Substitutions in a minibinder directed at a Planctomycetota methyltransferase domain protein

The target was a methyltransferase domain protein from Planctomycetota.

Target sequence: MQPRELLRLWDEAESIWSQRQDDDAFHGYVSADFEAIHHSLRKLRKRTHTFLEWGSGLGVVAIMASRLGFDAYGIEVEPELVALADELAERFAATPTFAVGSFIPDDFDEQLANGDEFHKTVVTDRDAYGELDMELRDFDLVYAYPWPEEHGVFRNIVRTCGAKHTLLLRYDAREGLTLSRPAKNRPEASR

Starting binder sequence: MTLYVKYMVRYTKYLVHEGYKRGFTTEEIAKNVMYKISGPQGQYLTDDEIDFLFEILKESLEKAQ

The two are predicted to dock like this:
Amino acid sequence: MQPRELLRLWDEAESIWSQRQDDDAFHGYVSADFEAIHHSLRKLRKRTHTFLEWGSGLGVVAIMASRLGFDAYGIEVEPELVALADELAERFAATPTFAVGSFIPDDFDEQLANGDEFHKTVVTDRDAYGELDMELRDFDLVYAYPWPEEHGVFRNIVRTCGAKHTLLLRYDAREGLTLSRPAKNRPEASR
Amino acid sequence: MTLYVKYMVRYTKYLVHEGYKRGFTTEEIAKNVMYKISGPQGQYLTDDEIDFLFEILKESLEKAQ
Repeated sequence: MQPRELLRLWDEAESIWSQRQDDDAFHGYVSADFEAIHHSLRKLRKRTHTFLEWGSGLGVVAIMASRLGFDAYGIEVEPELVALADELAERFAATPTFAVGSFIPDDFDEQLANGDEFHKTVVTDRDAYGELDMELRDFDLVYAYPWPEEHGVFRNIVRTCGAKHTLLLRYDAREGLTLSRPAKNRPEASR
Repeated sequence: MTLYVKYMVRYTKYLVHEGYKRGFTTEEIAKNVMYKISGPQGQYLTDDEIDFLFEILKESLEKAQ
């Protein structure tokens, strides 16, 4: 995407959020440094092809990934956000695939989850991977913007359910972007 | 307002939403969220920012009722 097109995407997403931030569907939505994320995706596109955004919200990151040439996907639990993300993708000539559901694979061992009982990451819905006709291990790159307690469990999901080559790009509001390869040391038999 | 404080505002609202969804009382939610704001995350916030987030928490609890 050209710089003017990126600014329009970010401005439009900000406008939608500003109007809708009190809606129930937006209870989990946060804004990020999309310019920094775009720069990282440009570099990573040289060695990664299949891209997944966990908690895609309005789909801004998946839209940017699609326009960079990724085979881009997003998973979001809120159907209204997926509908808005589909509309936004069309307006920006992007072709990501969004699915409504959980990004936690059905076969993830919940004993590896962290957090307390108030918002502990647990599977309450079926995962969306079947709707995508994909498995987590089919993805080269996963992007996530975790809540503070979710960083560990997100690494554990990729470590146990991803491919050995799957990269995890996490956004942190204080630290910025961190890239890791959680399954790199996993014995082949454990999956 | 910094990007981090904006994130913490959304985290506060998210925790209130999830707390009621899981059937916790207002008192239980308030105690838990106050701990999360002033405890693990509080080391990165000024006292004024913590006070601001406590006002956000109060408002969020009032709206949910």

All structures and binding effects described here were predicted by computation, and none was measured in an experiment.

Following Asn32Val, the complex showed essentially unchanged predicted binding. Asn32, in the binder's second helix, had hydrogen-bonded to target Asp116 and rested against target Phe118. Valine kept the contact with the ring but could not form the hydrogen bond, which therefore seemed dispensable. The starting sequence remained the working design.

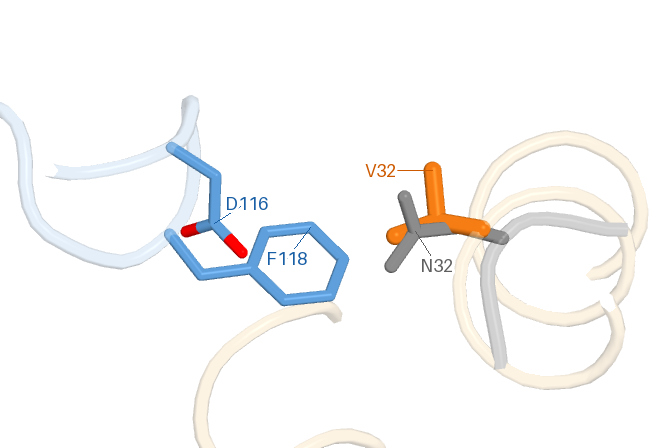
Asn32Val beside target Asp116 and Phe118, with the old side chain in gray, the new one in orange and target residues in blue. The close-ups each come from a single predicted structure, whose polar contacts are dashed; the text goes by what most predictions agree on, which may be fewer bonds.

Arg10Gln, applied to the first helix, yielded a binder predicted to hold the target more tightly. Arginine had lain against target Trp17 and Val30 and hydrogen-bonded to the backbone of target Phe26 and Tyr29. Glutamine preserved all of this except the bond to Phe26. The contacts alone did not explain the gain, although a neutral amide may be less costly than a charged group to withdraw from water into this largely hydrophobic site. The variant became the working design.

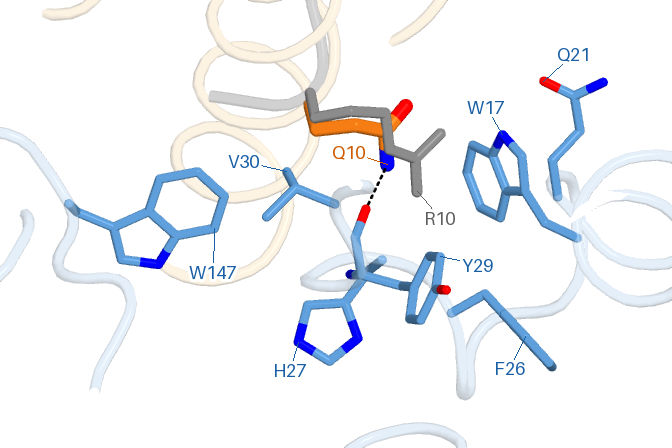
Arg10Gln among target Trp17, Gln21, Phe26, His27, Tyr29, Val30 and Trp147.

The Tyr4Phe+Val33Ile variant, set against the working design, was a roughly equivalent binder in the model. Near the start of the first helix, phenylalanine covered target Ala173 and Arg174 as tyrosine had, suggesting little need for the hydroxyl. Position 33, in the second helix, made no stable contact with the target as either residue. Binder Tyr11 also lost its hydrogen bond to target Glu149. Neither substitution was kept.

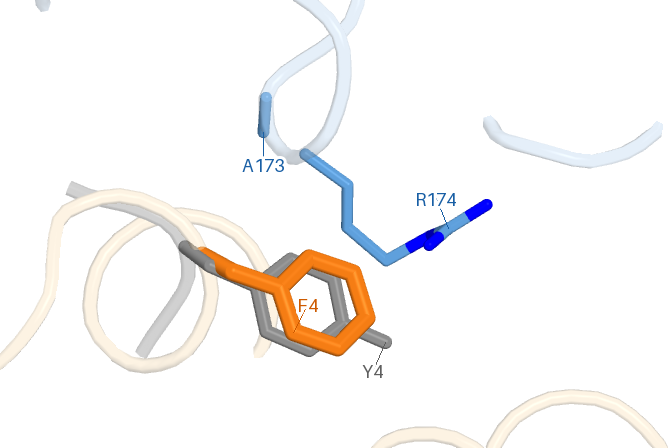
Tyr4Phe next to target Ala173 and Arg174.

When Tyr11Phe was applied, binding was predicted to persist at about the same strength. The ring at this first-helix position still lay against target Trp147 and Pro148, but removing the hydroxyl abolished the hydrogen bond to target Glu149. That bond apparently added little, perhaps because water can satisfy the carboxylate equally well. Tyr11 was retained.

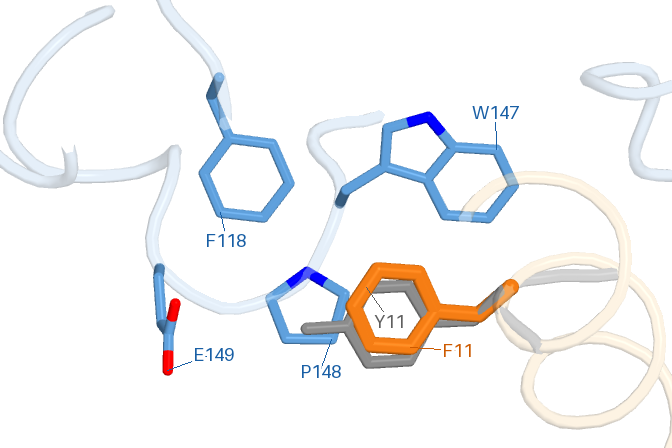
Tyr11Phe with target Phe118, Trp147, Pro148 and Glu149.

Introduced into the binder, Tyr4Arg gave a lower predicted affinity. Whereas tyrosine had covered target Ala173 and Arg174, arginine only grazed Ala173, and an added contact between binder Tyr7 and target Val30 did not compensate. Since phenylalanine had been tolerated, the likely causes were the loss of a flat aromatic surface and the placement of a positive charge near target Arg174. The substitution was discarded.

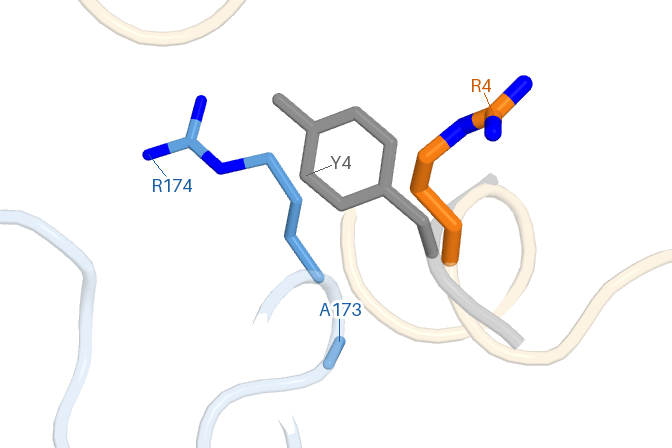
Tyr4Arg next to target Ala173 and Arg174.

With the Tyr11Val+Phe24Asn variant, binding was expected to decrease sharply relative to the working design. Tyr11 had engaged target Trp147, Pro148 and Glu149, while Phe24, in the loop after the first helix, had rested on target Glu117 and Phe118. The variant could not be placed reliably on the target, so its contacts were unknown. Replacing large rings with small side chains plausibly weakened separate parts of the interface at once, but the share of each substitution could not be determined. Neither was carried forward.

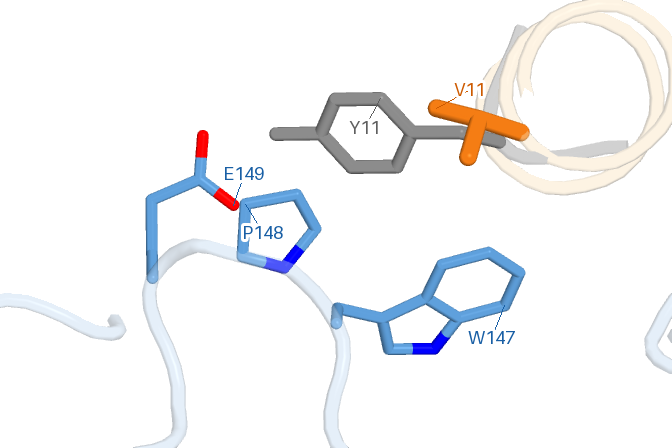
Tyr11Val with target Trp147, Pro148 and Glu149.

Following Tyr7Arg+Phe24Tyr, the modelled complex showed impaired binding. Tyr7, in the first helix, had nestled among target Tyr145, Trp147, Pro148 and Ala173 and hydrogen-bonded to the backbone of target Pro146. Arginine reached target Val30, lost Pro148 and bonded to the Tyr145 backbone instead. In the loop, Tyr24 kept the phenylalanine's contacts and added a hydrogen bond to target Glu117. Elsewhere, binder Gln10 shifted from target Trp17 to Trp147, and binder Tyr14 and Leu15 no longer rested on target His119, with Leu15 meeting target Phe118. A charge in the hydrophobic site around position 7 was a plausible cause, though this design did not isolate it. The pair was rejected.

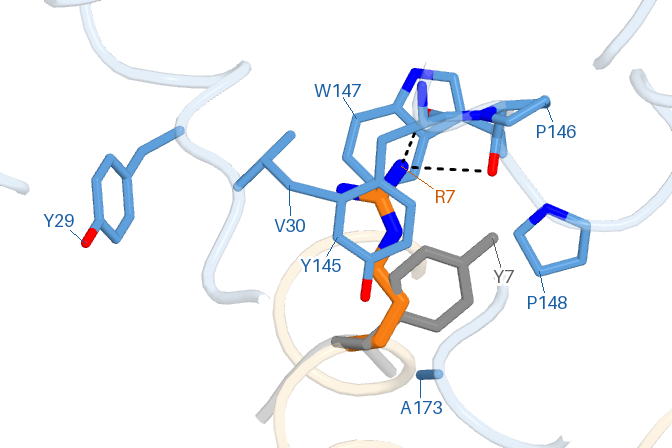
Tyr7Arg among target Tyr29, Val30, Tyr145, Pro146, Trp147, Pro148 and Ala173.

Leu15Asn yielded a binder predicted to be on a par with the working design. This first-helix position exchanged a nonpolar contact with target His119 for a hydrogen bond to the same residue. An imidazole can take part in either kind of interaction, and the two seemed to be of similar value here. Leu15 stayed in place.

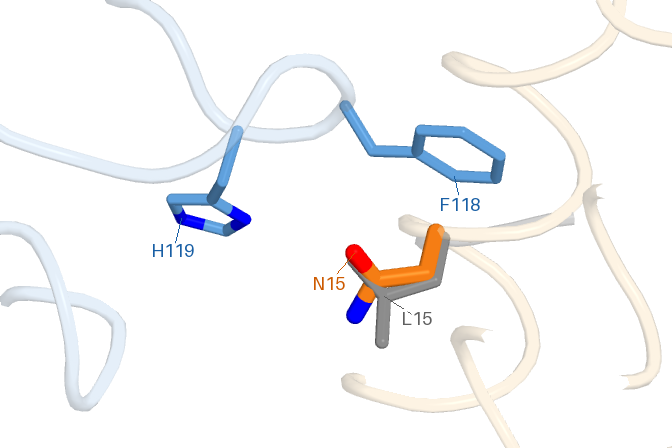
Leu15Asn beside target Phe118 and His119.

The Lys13Arg variant, compared with the working design, was computed to be a stronger binder. Both side chains only brushed target Gln21 and His27 from the first helix, so direct contacts offered little explanation. One helical turn away, however, binder Gln10 gained a hydrogen bond to the backbone of target Phe26, suggesting that arginine may have helped this part of the helix settle against the target. The working design now carried Arg10Gln+Lys13Arg.

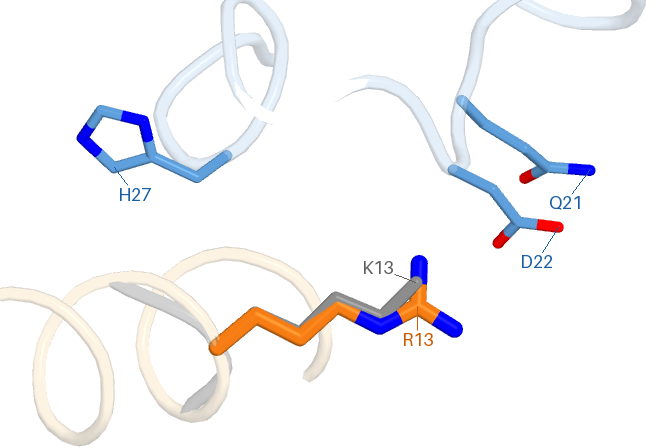
Lys13Arg near target Gln21, Asp22 and His27.

When Phe24Tyr was applied alone, predicted binding stayed much the same. The loop residue lay against target Glu117 and Phe118 with either ring, and this time the hydroxyl formed no hydrogen bond to the target. This tolerance pointed to Tyr7Arg as the likelier source of the loss with Tyr7Arg+Phe24Tyr, although the background now included Arg13. Phe24 was retained.

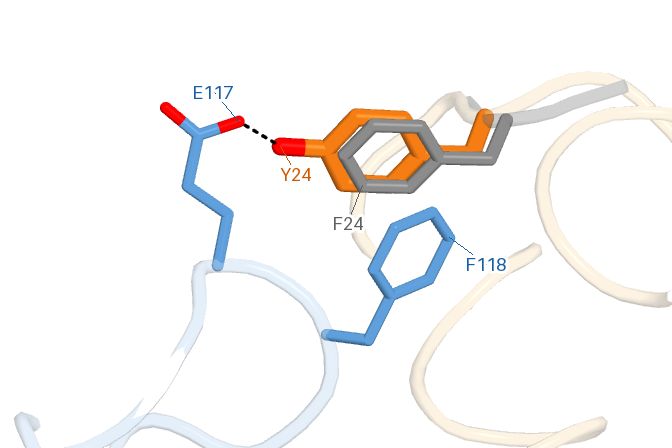
Phe24Tyr against target Glu117 and Phe118.

Introduced together, Glu18Lys+Tyr44Gln compromised the predicted affinity. Glu18, in the first helix, had been in slight contact with target His27 and Phe118, whereas lysine made no lasting contact. In the second helix, Gln44 remained against target Arg174 and added a hydrogen bond to it, but binder His17 lost its bond to target His27. The charge reversal, the loss of a ring beside Arg174, or both could have been responsible. The working design was left as it was.

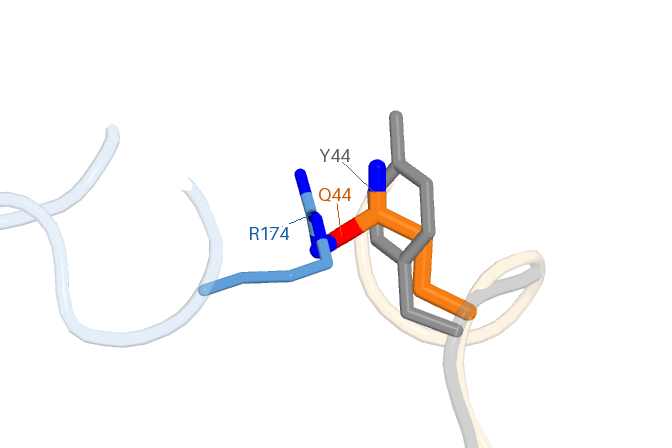
Tyr44Gln beside target Arg174.

For the Tyr14Arg+Glu28Asp variant, binding was expected to stay about level with the working design. Tyr14, in the first helix, had contacted target Gly28, His119 and Trp147, hydrogen-bonding to His119. Arginine lay against target His27 and Trp147 without that bond. In the second helix, the shorter Asp28 scarcely reached target Phe118, on which glutamate had rested. Binder His17 and Asn32 lost their bonds to target His27 and Asp116, respectively, while binder Tyr7 met target Val30 and binder Arg22 bonded to the backbone of target Glu117. These gains and losses may have offset each other, and the pair was not adopted.

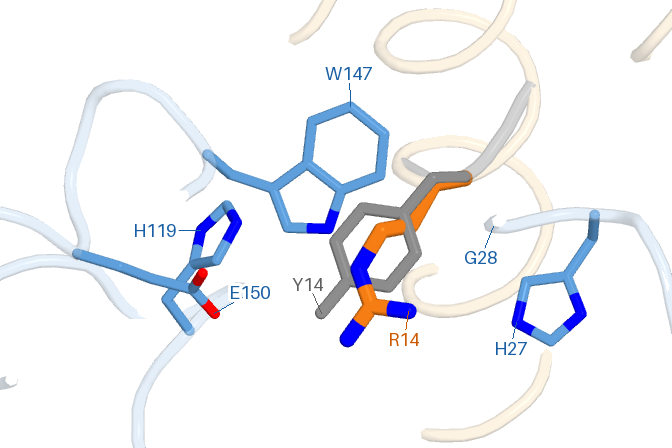
Tyr14Arg among target His27, Gly28, His119, Trp147 and Glu150.

Following Tyr44Trp, the complex showed no clear change in predicted binding. The indole rested on target Arg174 as the phenol had, consistent with the affinity of aromatic faces for arginine, and its greater size brought no evident advantage. Binder Tyr7 gained contact with target Val30 and binder Lys63 bonded to the backbone of target Asp22, while binder Leu15 lost contact with target His119. Tyr44 was kept.

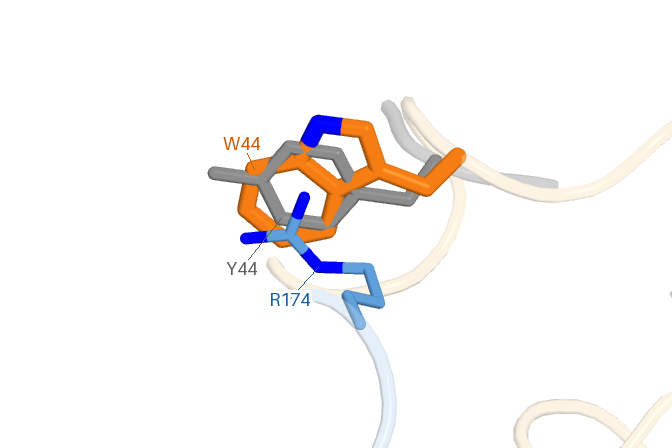
Tyr44Trp beside target Arg174.

Gln41Met, applied to the second helix, yielded a looser binder in the model. Both side chains lay against target Pro148, so the contacts did not account for the difference. A polar amide might suit this position better because the neighboring target residue, Glu149, is charged. The substitution was dropped.

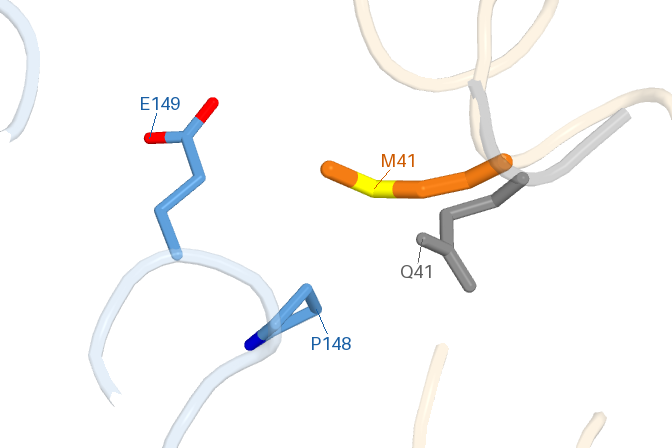
Gln41Met near target Pro148 and Glu149.

The Arg13Tyr variant, set against the working design, was predicted to be a weaker binder. Arginine had lightly touched target Gln21 and His27, and tyrosine brushed only His27. Binder His17 lost its hydrogen bond to target His27, although binder Glu18 gained a contact with target His119 and binder Lys36 a hydrogen bond to it. Taken with Lys13Arg, this suggested a preference for the guanidinium group, whose charge and hydrogen-bonding reach could suit a polar target loop containing Asp22. Arg13 was retained.

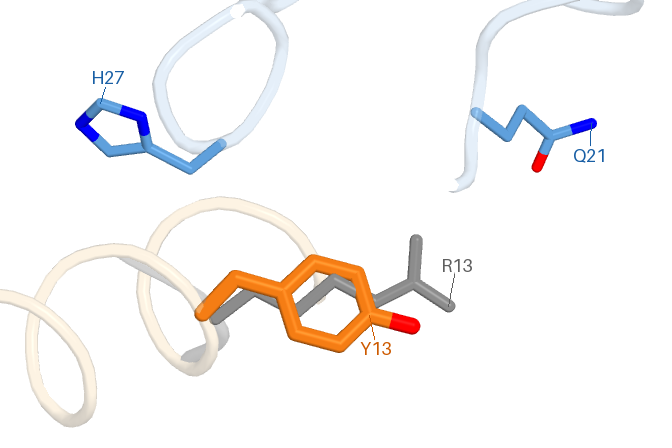
Arg13Tyr near target Gln21 and His27.

When Tyr14His+Arg22Lys was applied, binding was predicted to strengthen. His14 gave up the tyrosine's contacts with target Gly28 and His119 and instead lay against target His27 and Trp147, hydrogen-bonding to each. At the end of the first helix, Arg22 had bonded to the backbone of target Phe118 and Lys120. Lysine bonded to that of Glu117 and Phe118, stayed against Phe118 and also reached target Thr121. Binder Tyr7 gained contact with target Val30, whereas binder Leu15, Glu28 and Asn32 lost interactions with target His119, Phe118 and Asp116, respectively. The compact imidazole may have combined packing and hydrogen bonding better than tyrosine or arginine, but its effect could not be separated from that of Lys22. Both substitutions entered the working design.

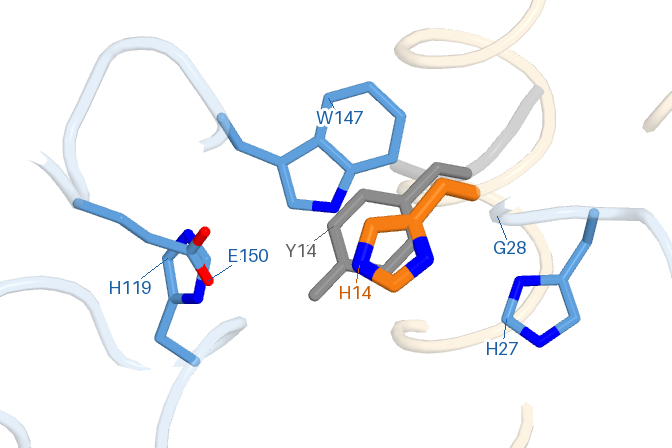
Tyr14His among target His27, Gly28, His119, Trp147 and Glu150.

Introduced into this binder, Tyr4Asn+Phe24Ala gave a greatly reduced predicted affinity. Asn4 made only glancing contact with target Ala173 and Arg174, which tyrosine had covered. Ala24 no longer held the contacts with target Glu117 and Phe118, and nearby binder Lys22 lost its bond to the Glu117 backbone. The result agreed with the earlier signs that these positions favored aromatic rings, without showing which loss mattered more. The pair was rejected.

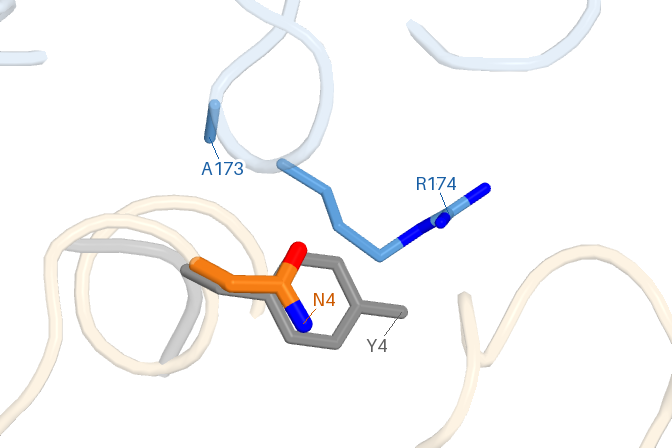
Tyr4Asn next to target Ala173 and Arg174.

The best design overall carried Arg10Gln+Lys13Arg+Tyr14His+Arg22Lys. It was predicted to bind far better than the starting sequence, and its interface was modelled with confidence.

Final binder sequence: MTLYVKYMVQYTRHLVHEGYKKGFTTEEIAKNVMYKISGPQGQYLTDDEIDFLFEILKESLEKAQ

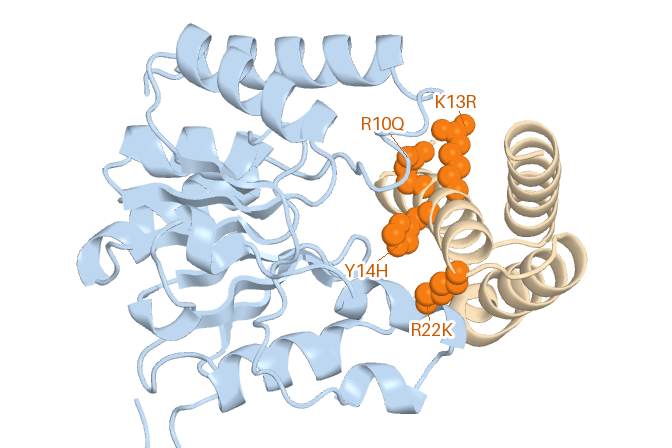
The whole final complex, with the target in pale blue, the binder in pale orange and side chains that differ from the start as orange spheres.

Overall, the predictions favored a binder whose first helix laid aromatic side chains on the target: position 4 on target Ala173 and Arg174, position 7 among target Val30, Tyr145, Trp147 and Pro148, and position 11 on target Trp147 and Pro148. They also favored a ring at loop position 24, against target Glu117 and Phe118. Tyrosine and phenylalanine were about equivalent at positions 4, 11 and 24.

Between these rings, the predictions favored polar side chains able to reach the target's backbone and ring nitrogens. These were Gln10 at the backbone of target Phe26 and Tyr29, Arg13 at that of target Gln21, and, as a pair, His14 at target His27 and Trp147 with Lys22 at the backbone of target Glu117 and Phe118. In the second helix, glutamine was preferred at position 41, and either tyrosine or tryptophan served at position 44. Binder Lys36 formed salt bridges with target Asp116 and Glu149, and binder His17 bonded to target Asp24 and His27, but neither position was varied.

The predictions disfavored arginine at position 4, tyrosine at 13 and methionine at 41. On the evidence of paired substitutions only, they also argued against arginine at 7, against Glu18Lys+Tyr44Gln and, most strongly, against shrinking the ring at 24 together with that at 4 or 11. An extra hydrogen bond did not by itself improve predicted binding, and preserving the aromatic contacts appeared to matter more.